# Swapping residues in an antibody Fv against a DUF7678 domain-containing protein

The target is a DUF7678 domain-containing protein from unclassified Neglectibacter.

Target sequence: MCRGWFKGTIGKYSYSAKVYDTPSRFGINHGRVSKLAIYDEDKRRREGWEAACIVNYDRGWDVRPKDKEAKDVLKSLLPE

Starting antibody, the first parent: VH: EVQLQESGAELMKPGASVKISCKATGYTDDDNIFEWIKQRPGHSLEWIGEINASNGKIYYNEKVKGKVTFTADASSNTAYMQLSSLTSEDSAVYYCARYIEDIEYWGQGTTLTVSS VL: DIELTQSPATLSVTPGDSVSLSCRASQSIRNFLHWYQQKSHESPRLLIKYANQLLSGIPSRFSGSGSGTDFTLSINSVETEDFGVYFCQQVYDIPLTFGGGTKLDIK

In silico complex, binder last:
């Protein structure tokens, strides 16, 4: 529903997302989420931002989720 | 209000290169995509490709690979398209358009004539 | 590449007639389909986005319908200012592609 930037946490993960008003070809799965970054905060404190990034989407994939946990976190952030 | 201003008409000889510009004013966003479209007289529109001036990502239509080079200057909000090794098949009107959630804003078109 | 086939290529009508223009995609594009009007020596003008959403300032006699592969632009009671060429465009995947156009001519 709402467009704009959204930030928050899920367990040890932090995220930021940009959401369009309408679905577009730039959205994840042609949806409304056009940008998404997810970080493992435990890893970020030890190894920095680059190592902590488990998902990065910026109108296209830069970092795809690599394992089931990353995929589950991603799925929990996408609107139905 | 977004406005797109393209550079002026060009008359070129075969084998030359040309650089067309598209300056956007009236809008700022972290998604700064410029689309380029070709239209030969009496023909449909052909998507050439796009450049994201904010993150540098470029996509070309495979049909124009090797013919076209995109660049952009984020500070002046201007995109450029260079066409090389011009032939008569490159004679067309070239449009830029700005993509912001949907494609809404078009430049006035740049007419390129390649004449032997 | 997603191919768009427009029909008919030319449509000759008298002002006051109602018309439908067809656009068919080679694969499903959901509702990611735009309609443009282009008059001689002008940039395309966006009429309808996402299959059926009429842009502000476009007369209500224009409407769009369809999803998936089959799309229709309808003009109820054509006016003299409506003559020109109409293009559909898919915005589902790159390369973005346009239909070949339907020329709307006065009879």
């Amino acid at each position: 529903m709402c467009r704009g930037w959204f930030k928050g946490t899920i367990g040890k993960y932090s995220y930021s997302a940009k959401v369009y008003d309408t679905p577009s070809r730039f959205g994840i799965n042609h949806g409304r989420v056009s940008k998404l970054a997810i970080y493992d905060e435990d890893k970020r404190r030890r190894e920095g931002w680059e190592a902590a990034c488990i998902v990065n989407y910026d109108r296209g994939w830069d970092v795809r989720p690599k394992d089931k946990e990353a995929k589950d976190v991603l799925k929990s952030l996408l609107p139905e | 209000e977004v406005q797109l201003q393209e550079s002026g008409a060009e008359l070129m000889k075969p084998g030359a290169s040309v650089k067309i510009s598209c300056k956007a004013t009236g809008y700022t966003d972290d998604d700064n995509i410029f689309e380029w479209i070709k239209q030969r007289p009496g023909h449909s529109l052909e998507w050439i490709g796009e450049i994201n001036a904010s993150n540098g990502k470029i996509y070309y239509n495979e049909k124009v690979k090797g013919k076209v080079t995109f660049t952009a200057d984020a500070s002046s909000n201007t995109a450029y398209m260079q066409l090389s090794s011009l032939t008569s098949e490159d004679s067309a009107v070239y449009y830029c358009a700005r993509y912001i959630e949907d494609i809404e804003y078009w430049g006035q078109g740049t007419t390129l004539t390649v004449s032997s | 590449d997603i191919e768009l086939t427009q029909s008919p290529a030319t449509l000759s009508v008298t002002p006051g007639d109602s018309v439908s223009l067809s656009c068919r995609a080679s694969q499903s594009i959901r509702n990611f389909l735009h309609w443009y009007q282009q008059k001689s020596h002008e940039s395309p003008r966006l009429l309808i986005k996402y299959a059926n959403q009429l842009l502000s300032g476009i007369p209500s006699r224009f409407s769009g319908s369809g999803s998936g592969t089959d799309f229709t632009l309808s003009i109820n009671s054509v006016e003299t200012e409506d003559f020109g060429v109409y293009f559909c465009q898919q915005v589902y995947d790159i390369p973005l592609t346009f239909g070949g156009g339907t020329k709307l001519d006065i009879k």

The structures here, and the direction of every binding change, come from computation; no measurement has confirmed them. Residues are numbered sequentially along each chain.

## 1. Heavy-chain D30E and light-chain F32H

Q: In the parent, heavy-chain Asp30 forms salt bridges with target Lys18 and Lys35, plus a backbone hydrogen bond to Lys35. Light-chain Phe32 packs against target Pro23, Ser24, Arg25 and His30. Tell me if D30E plus F32H compromises binding.

A: Yes, binding is predicted to be compromised, and the parent stays. The model settles on no reliable interface, so there are no new contacts to read. Glu keeps the negative charge but is longer, while His is smaller and more polar than Phe; either change could plausibly hurt, and the pair can't be separated.

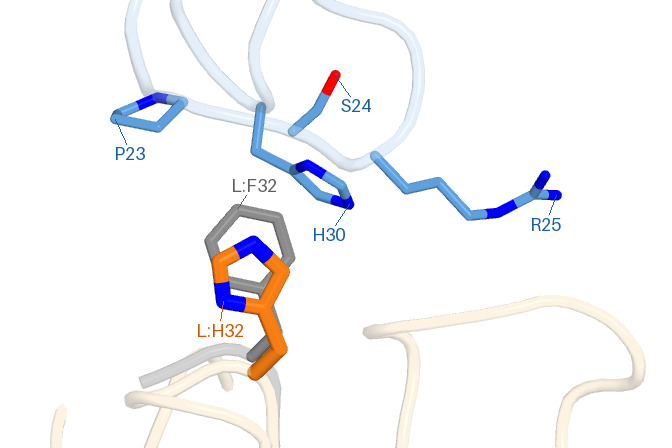
Light-chain F32H laid onto the parent's pose, near target Pro23, Ser24, Arg25 and His30; the old side chain is gray, the new one orange and the target's residues blue. Here and below, any dashes link polar atoms that lie close in one sampled model; the description keeps to bonds found in a majority of the models.

## 2. Heavy-chain D31Y and light-chain L96W

Q: Heavy-chain Asp31 makes salt bridges with target Lys18 and Lys35, hydrogen-bonds to Tyr20 and packs against Arg59. Light-chain Leu96 packs on target Arg25. After D31Y and L96W, how well does this binder bind?

A: Probably less well than before, so the parent is unchanged. The mutant's interface is not modelled with confidence. Tyr has no negative charge to offer the two lysines, which may be part of the problem, though the larger Trp could also contribute.

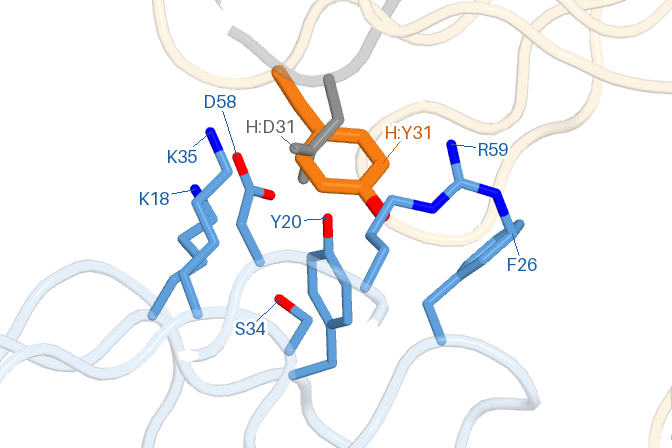
Heavy-chain D31Y, with target Lys18, Tyr20, Lys35 and Arg59 among the residues drawn.

## 3. Heavy-chain I103T and light-chain Y92K

Q: Heavy-chain Ile103 has no lasting contact with the target. Light-chain Tyr92 packs on target His30 and makes a backbone hydrogen bond to it. Would the I103T plus Y92K mutant be preferred over the parent for engaging the target?

A: No, the parent is predicted to bind better and is kept. The modelled pose is too uncertain to show what Lys92 or Thr103 does. One likely cost is the loss of an aromatic ring beside His30, but the swap at 103 is not ruled out as a contributor.

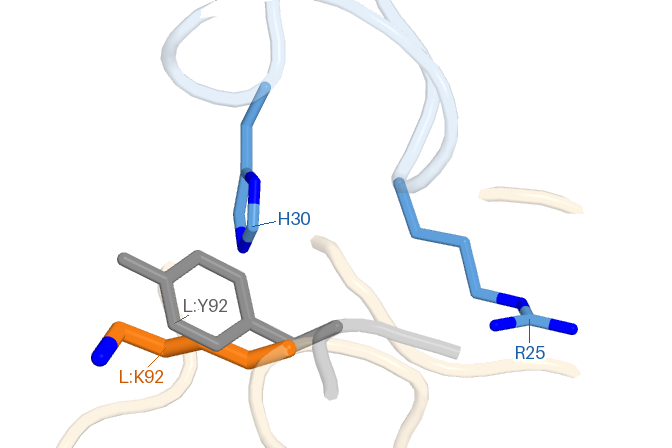
Light-chain Y92K, with target Arg25 and His30.

## 4. Light-chain F32V and Y92G

Q: This mutant changes two light-chain aromatics at once: Phe32, which packs on target Pro23, Ser24, Arg25 and His30, and Tyr92, which packs on His30 and bonds to it through its backbone. Tell me if F32V plus Y92G compromises binding.

A: Yes, the prediction is weaker binding, and the parent carries on. No trustworthy set of contacts emerges. Val is smaller than Phe and Gly has no side chain at all, so lost packing surface is a reasonable inference, shared between the two positions.

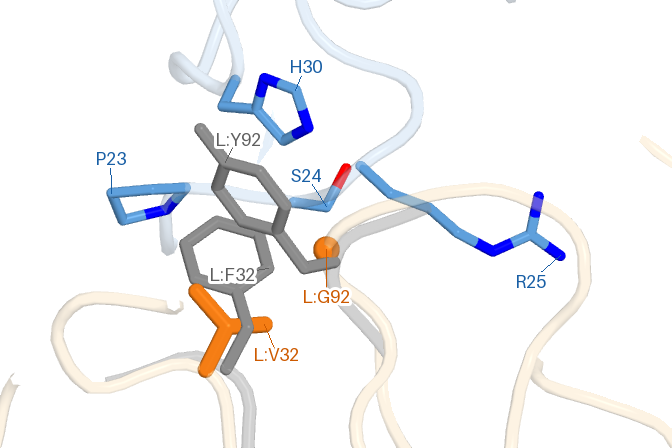
Light-chain F32V and Y92G laid onto the parent's pose, near target Pro23, Ser24, Arg25 and His30.

## 5. Heavy-chain N52Y

Q: Heavy-chain Asn52 sits in CDR-H2 without a steady contact to the target. After N52Y, how well does this binder bind?

A: Probably better than before, and the mutant becomes the new parent. In the model, Tyr52 packs against target Phe26 and Arg59, and nearby heavy-chain Ser54 gains a hydrogen bond to Arg59. The likely reason is that a broad aromatic ring can cover both Phe26 and the Arg59 side chain, where Asn reached neither.

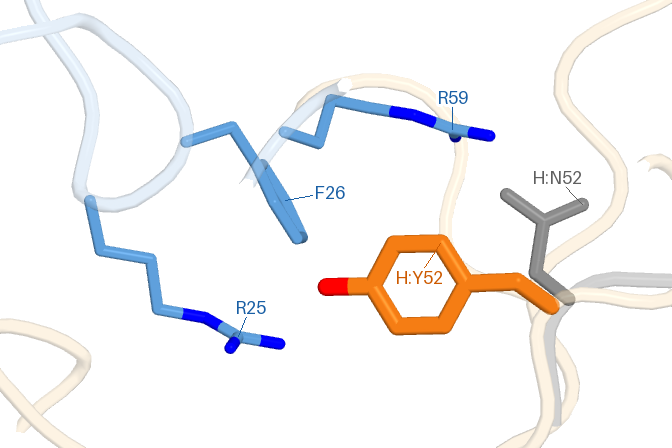
Heavy-chain N52Y, with target Arg25, Phe26 and Arg59.

## 6. Heavy-chain K57Y and Y99V

Q: Heavy-chain Lys57 forms a salt bridge with target Asp62 and hydrogen-bonds to the backbone of Asp58. Heavy-chain Tyr99, in CDR-H3, packs on target Phe26. Would the K57Y plus Y99V mutant be preferred over the parent for engaging the target?

A: No, the parent is predicted to bind far better and remains in place. The mutant has no dependable modelled interface. Tyr57 can't replace the positive charge facing Asp62, and Val99 is smaller and not aromatic; the large drop may come from either or both.

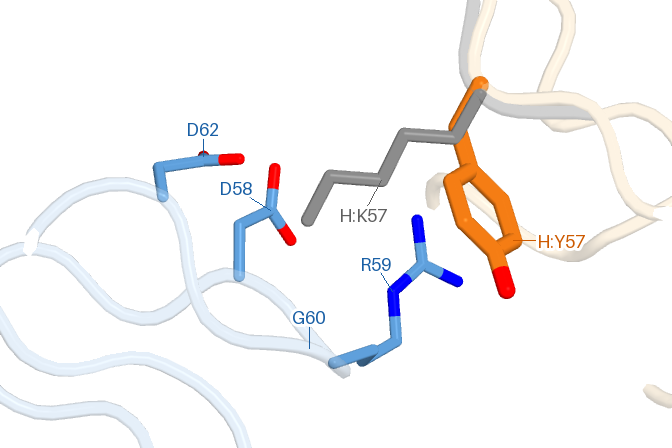
Heavy-chain K57Y laid onto the parent's pose, near target Asp58, Arg59, Gly60 and Asp62.

## 7. Heavy-chain N55K and light-chain F32Q

Q: Heavy-chain Asn55 hydrogen-bonds to target Asp58. Light-chain Phe32 packs on target Pro23, Ser24 and His30. Tell me if N55K plus F32Q compromises binding.

A: Yes, severely, according to the prediction, and the parent holds. Contacts can't be read from the uncertain pose. Lys55 might have been expected to attract Asp58, so charge alone doesn't explain the result. Polar Gln is a poor stand-in for a greasy ring, which may account for some of it.

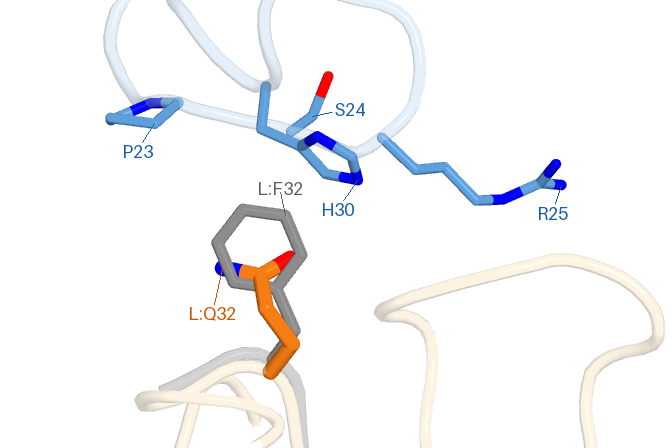
Light-chain F32Q laid onto the parent's pose, near target Pro23, Ser24, Arg25 and His30.

## 8. Heavy-chain N55Y and light-chain L96R

Q: Here heavy-chain Asn55, hydrogen-bonded to target Asp58, becomes Tyr, and light-chain Leu96, packed on target Arg25, becomes Arg. After N55Y and L96R, how well does this binder bind?

A: Probably far less well than before, so the parent is retained. The model offers no firm placement for either new residue. Arg96 would bring a positive charge towards the target's own Arg25, a plausible source of repulsion, but the bulkier Tyr55 may matter too.

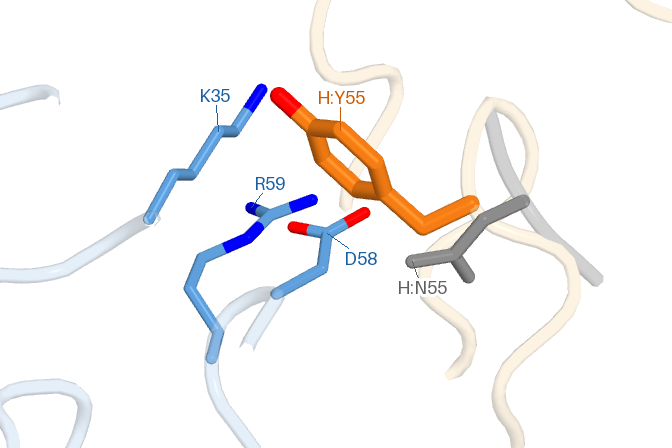
Heavy-chain N55Y laid onto the parent's pose, near target Lys35, Asp58 and Arg59.

## 9. Light-chain R30D

Q: Light-chain Arg30, in CDR-L1, reaches the backbone of target His30 with a side-chain hydrogen bond. Would the R30D mutant be preferred over the parent for engaging the target?

A: No, the parent is predicted to bind much better and stays. With a single swap, the large loss can be assigned to this position, even though the new contacts are unresolved. Asp is shorter and carries the opposite charge, so it probably can't take over Arg30's role.

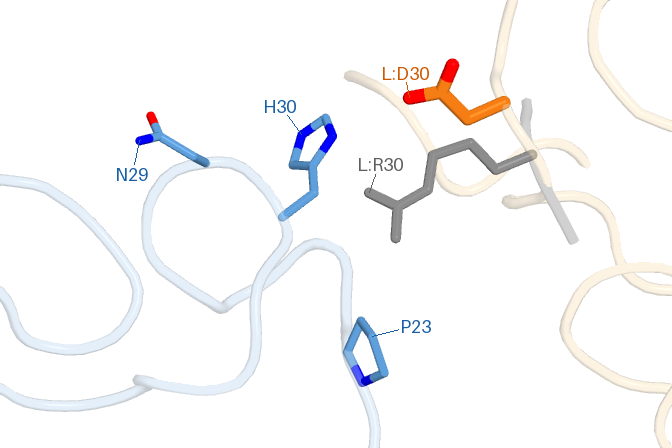
Light-chain R30D, with target Pro23, Asn29 and His30.

## 10. Heavy-chain I33Y

Q: Heavy-chain Ile33 packs on target Phe26 and Arg59. Tell me if I33Y compromises binding.

A: Yes, binding is predicted to weaken, and the parent goes forward unchanged. The new side chain has no confident position in the model. Tyr is larger than Ile and adds a polar hydroxyl, so it may not suit the space Ile33 fills, although the model can't confirm that.

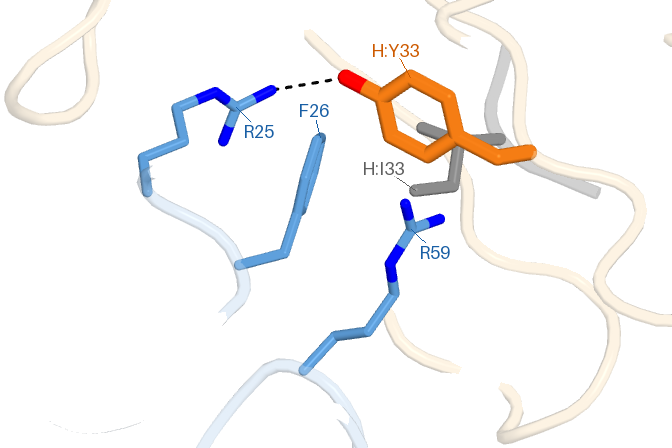
Heavy-chain I33Y, with target Arg25, Phe26 and Arg59.

## 11. Heavy-chain Y52D and light-chain V91A

Q: Heavy-chain Tyr52, gained earlier, packs on target Phe26 and Arg59. Light-chain Val91 only grazes target Arg25. After Y52D and V91A, how well does this binder bind?

A: Probably far less well than before, and the parent keeps Tyr52. The mutant's contacts are not resolved. Asp could in principle attract Arg59, but it has no ring to lay against Phe26, and that loss is the likelier problem. V91A adds some doubt.

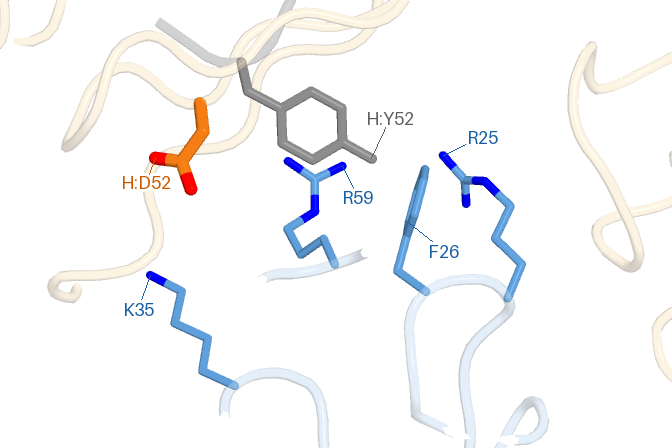
Heavy-chain Y52D, with target Phe26 and Arg59 among the residues drawn.

## 12. Light-chain F32L and Y92S

Q: Light-chain Phe32 packs on target Pro23, Ser24 and His30, while light-chain Tyr92 packs on His30 and hydrogen-bonds to it through its backbone. Would the F32L plus Y92S mutant be preferred over the parent for engaging the target?

A: No, the parent is predicted to be far the stronger binder and is kept. No interface is modelled reliably. Leu stays greasy but isn't aromatic, and Ser is small and polar, so losing two rings together is a plausible cause.

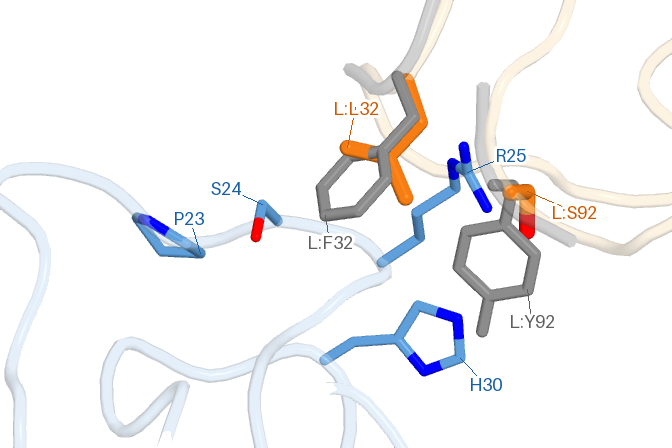
Light-chain F32L and Y92S laid onto the parent's pose, near target Pro23, Ser24, Arg25 and His30.

## 13. Heavy-chain N32D and I100V

Q: Heavy-chain Asn32 makes only marginal contact with target Arg59, and heavy-chain Ile100 has no steady contact. Tell me if N32D plus I100V compromises binding.

A: It doesn't; it is predicted to strengthen it, giving a new parent. Asp32 forms a salt bridge with Arg59, as opposite charges would suggest. Val100 still touches nothing steadily. There are costs: heavy-chain Asp31 loses its Lys35 salt bridge, and both Asp31 and Ile33 stop packing on Arg59.

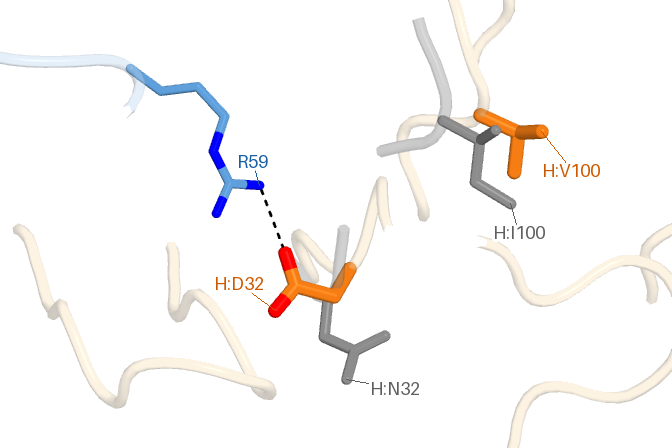
Heavy-chain N32D and I100V, with target Arg59.

## 14. Heavy-chain E101D and E104P

Q: Heavy-chain Glu101 forms a salt bridge with target Arg3 but lies close to the like-charged Asp21. Heavy-chain Glu104 has no steady contact. After E101D and E104P, how well does this binder bind?

A: Probably better than before, so this mutant is the next parent. Asp101 keeps the Arg3 salt bridge, and the clash of charge with Asp21 is no longer seen, perhaps because Asp is shorter. Heavy-chain Asp30 gains hydrogen bonds to Trp5 and, through its backbone, Lys35; Asp31 regains Lys18. Light-chain Asp93 loses His30. Pro104 touches nothing, and its share is unknown.

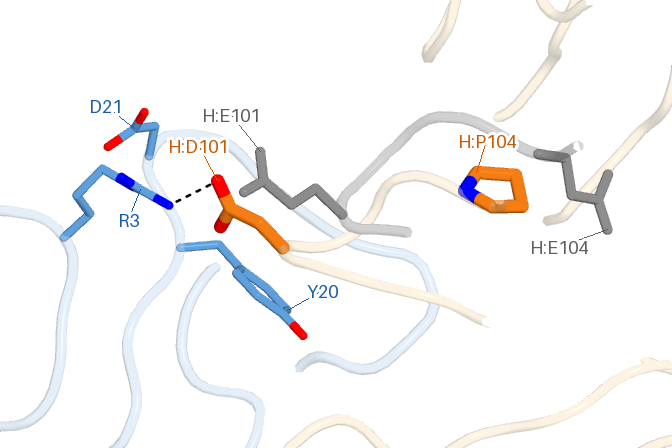
Heavy-chain E101D and E104P, with target Arg3, Tyr20 and Asp21.

## 15. Heavy-chain D30G and light-chain L96Y

Q: Heavy-chain Asp30 now bonds to target Trp5, packs on Trp5 and Lys18, and holds Lys18 and Lys35 by salt bridges, with a backbone hydrogen bond to Lys35. Light-chain Leu96 packs on target Arg25. Would the D30G plus L96Y mutant be preferred over the parent for engaging the target?

A: No, the parent is predicted to bind better and is retained. Gly30 has no steady contact, while Tyr96 still packs on Arg25. Heavy-chain Tyr52 and Tyr99 gain hydrogen bonds to Arg59's backbone and to Arg25, but Asp31 loses Lys18 and Asn55 loses Asp58. Removing the charge that faces two lysines is the likeliest cause.

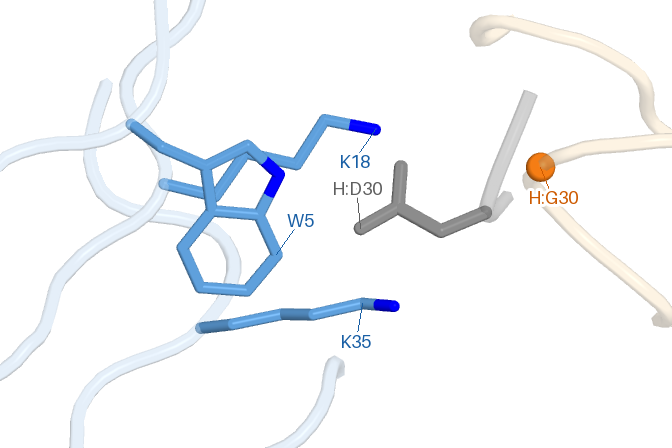
Heavy-chain D30G, with target Trp5, Lys18 and Lys35.

## 16. Heavy-chain F34Y and light-chain N31S

Q: Neither heavy-chain Phe34 nor light-chain Asn31 steadily touches the target. Tell me if F34Y plus N31S compromises binding.

A: No; binding is predicted to improve, and the mutant becomes the parent. The new residues make no steady contact either. Elsewhere, heavy-chain Tyr99 gains a hydrogen bond to target Arg25, while Asp31 loses its salt bridge with Arg59. Any benefit is presumably indirect, and the contacts don't show which swap supplies it.

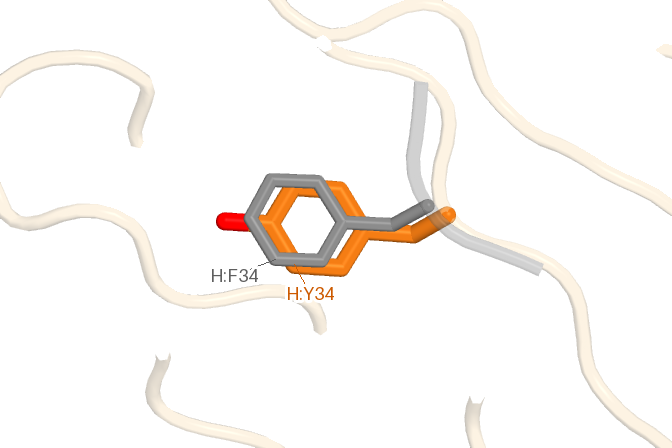
Heavy-chain F34Y, with no target residue close enough to be drawn.

## 17. Heavy-chain D32A

Q: Heavy-chain Asp32 forms a salt bridge with target Arg59. After D32A, how well does this binder bind?

A: Probably less well than before, so the parent stands. Ala32 touches nothing steadily. Asp31 shifts to salt bridges with Lys35 and Arg59, but Asp30 loses its hydrogen bond to Trp5 and its contacts with Lys18's side chain. The uncharged Ala can't pair with Arg59, and the neighbours' rearrangement apparently doesn't make up for it.

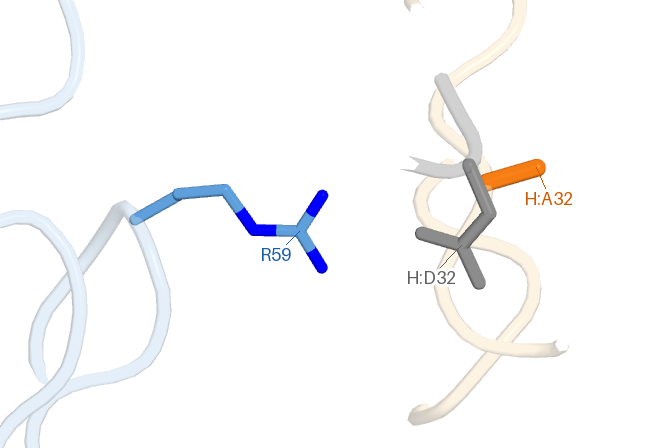
Heavy-chain D32A, with target Arg59.

## The best design

The best design is the parent from mutant 16, predicted to bind far better than the starting antibody. It carries heavy-chain N32D, F34Y, N52Y, I100V, E101D and E104P, and light-chain N31S.

Final sequence: VH: EVQLQESGAELMKPGASVKISCKATGYTDDDDIYEWIKQRPGHSLEWIGEIYASNGKIYYNEKVKGKVTFTADASSNTAYMQLSSLTSEDSAVYYCARYVDDIPYWGQGTTLTVSS VL: DIELTQSPATLSVTPGDSVSLSCRASQSIRSFLHWYQQKSHESPRLLIKYANQLLSGIPSRFSGSGSGTDFTLSINSVETEDFGVYFCQQVYDIPLTFGGGTKLDIK

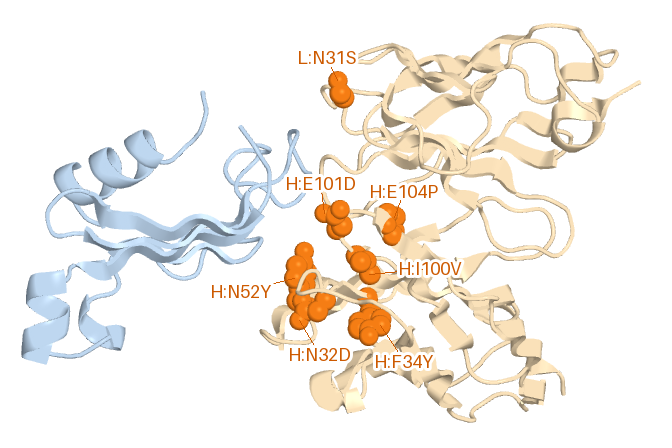
The whole final complex, with the target pale blue, the binder pale orange and the side chains that differ from the start shown as orange spheres.

## What this target wants from a binder

The predictions favor acidic side chains in heavy-chain CDR-H1, facing a basic patch on the target. Asp30 pairs with Lys18 and Lys35, Asp31 with Lys18, and Asp32 with Arg59. The case is clearest at 32, where Ala alone lowers the prediction; at 30 and 31 the swaps came with partners. Asp101 similarly meets Arg3.

Around target Phe26, they favor apolar or aromatic cover: Tyr52, which helps on its own, with Ile33 and probably Tyr99. Lys57 suits the acidic Asp62, and Asn55 suits Asp58, though both were tested only in pairs.

On the light chain, Arg30 looks essential in its one test, R30D. Phe32 and Tyr92 appear to need their aromatic rings near His30; every replacement fares worse, but always with a second swap. Leu96 is best left alone, with the same caveat.

What to avoid, by these predictions: acidic residues at light-chain 30 or heavy-chain 52, added positive charge near Arg25, and small or polar replacements for the light-chain aromatics.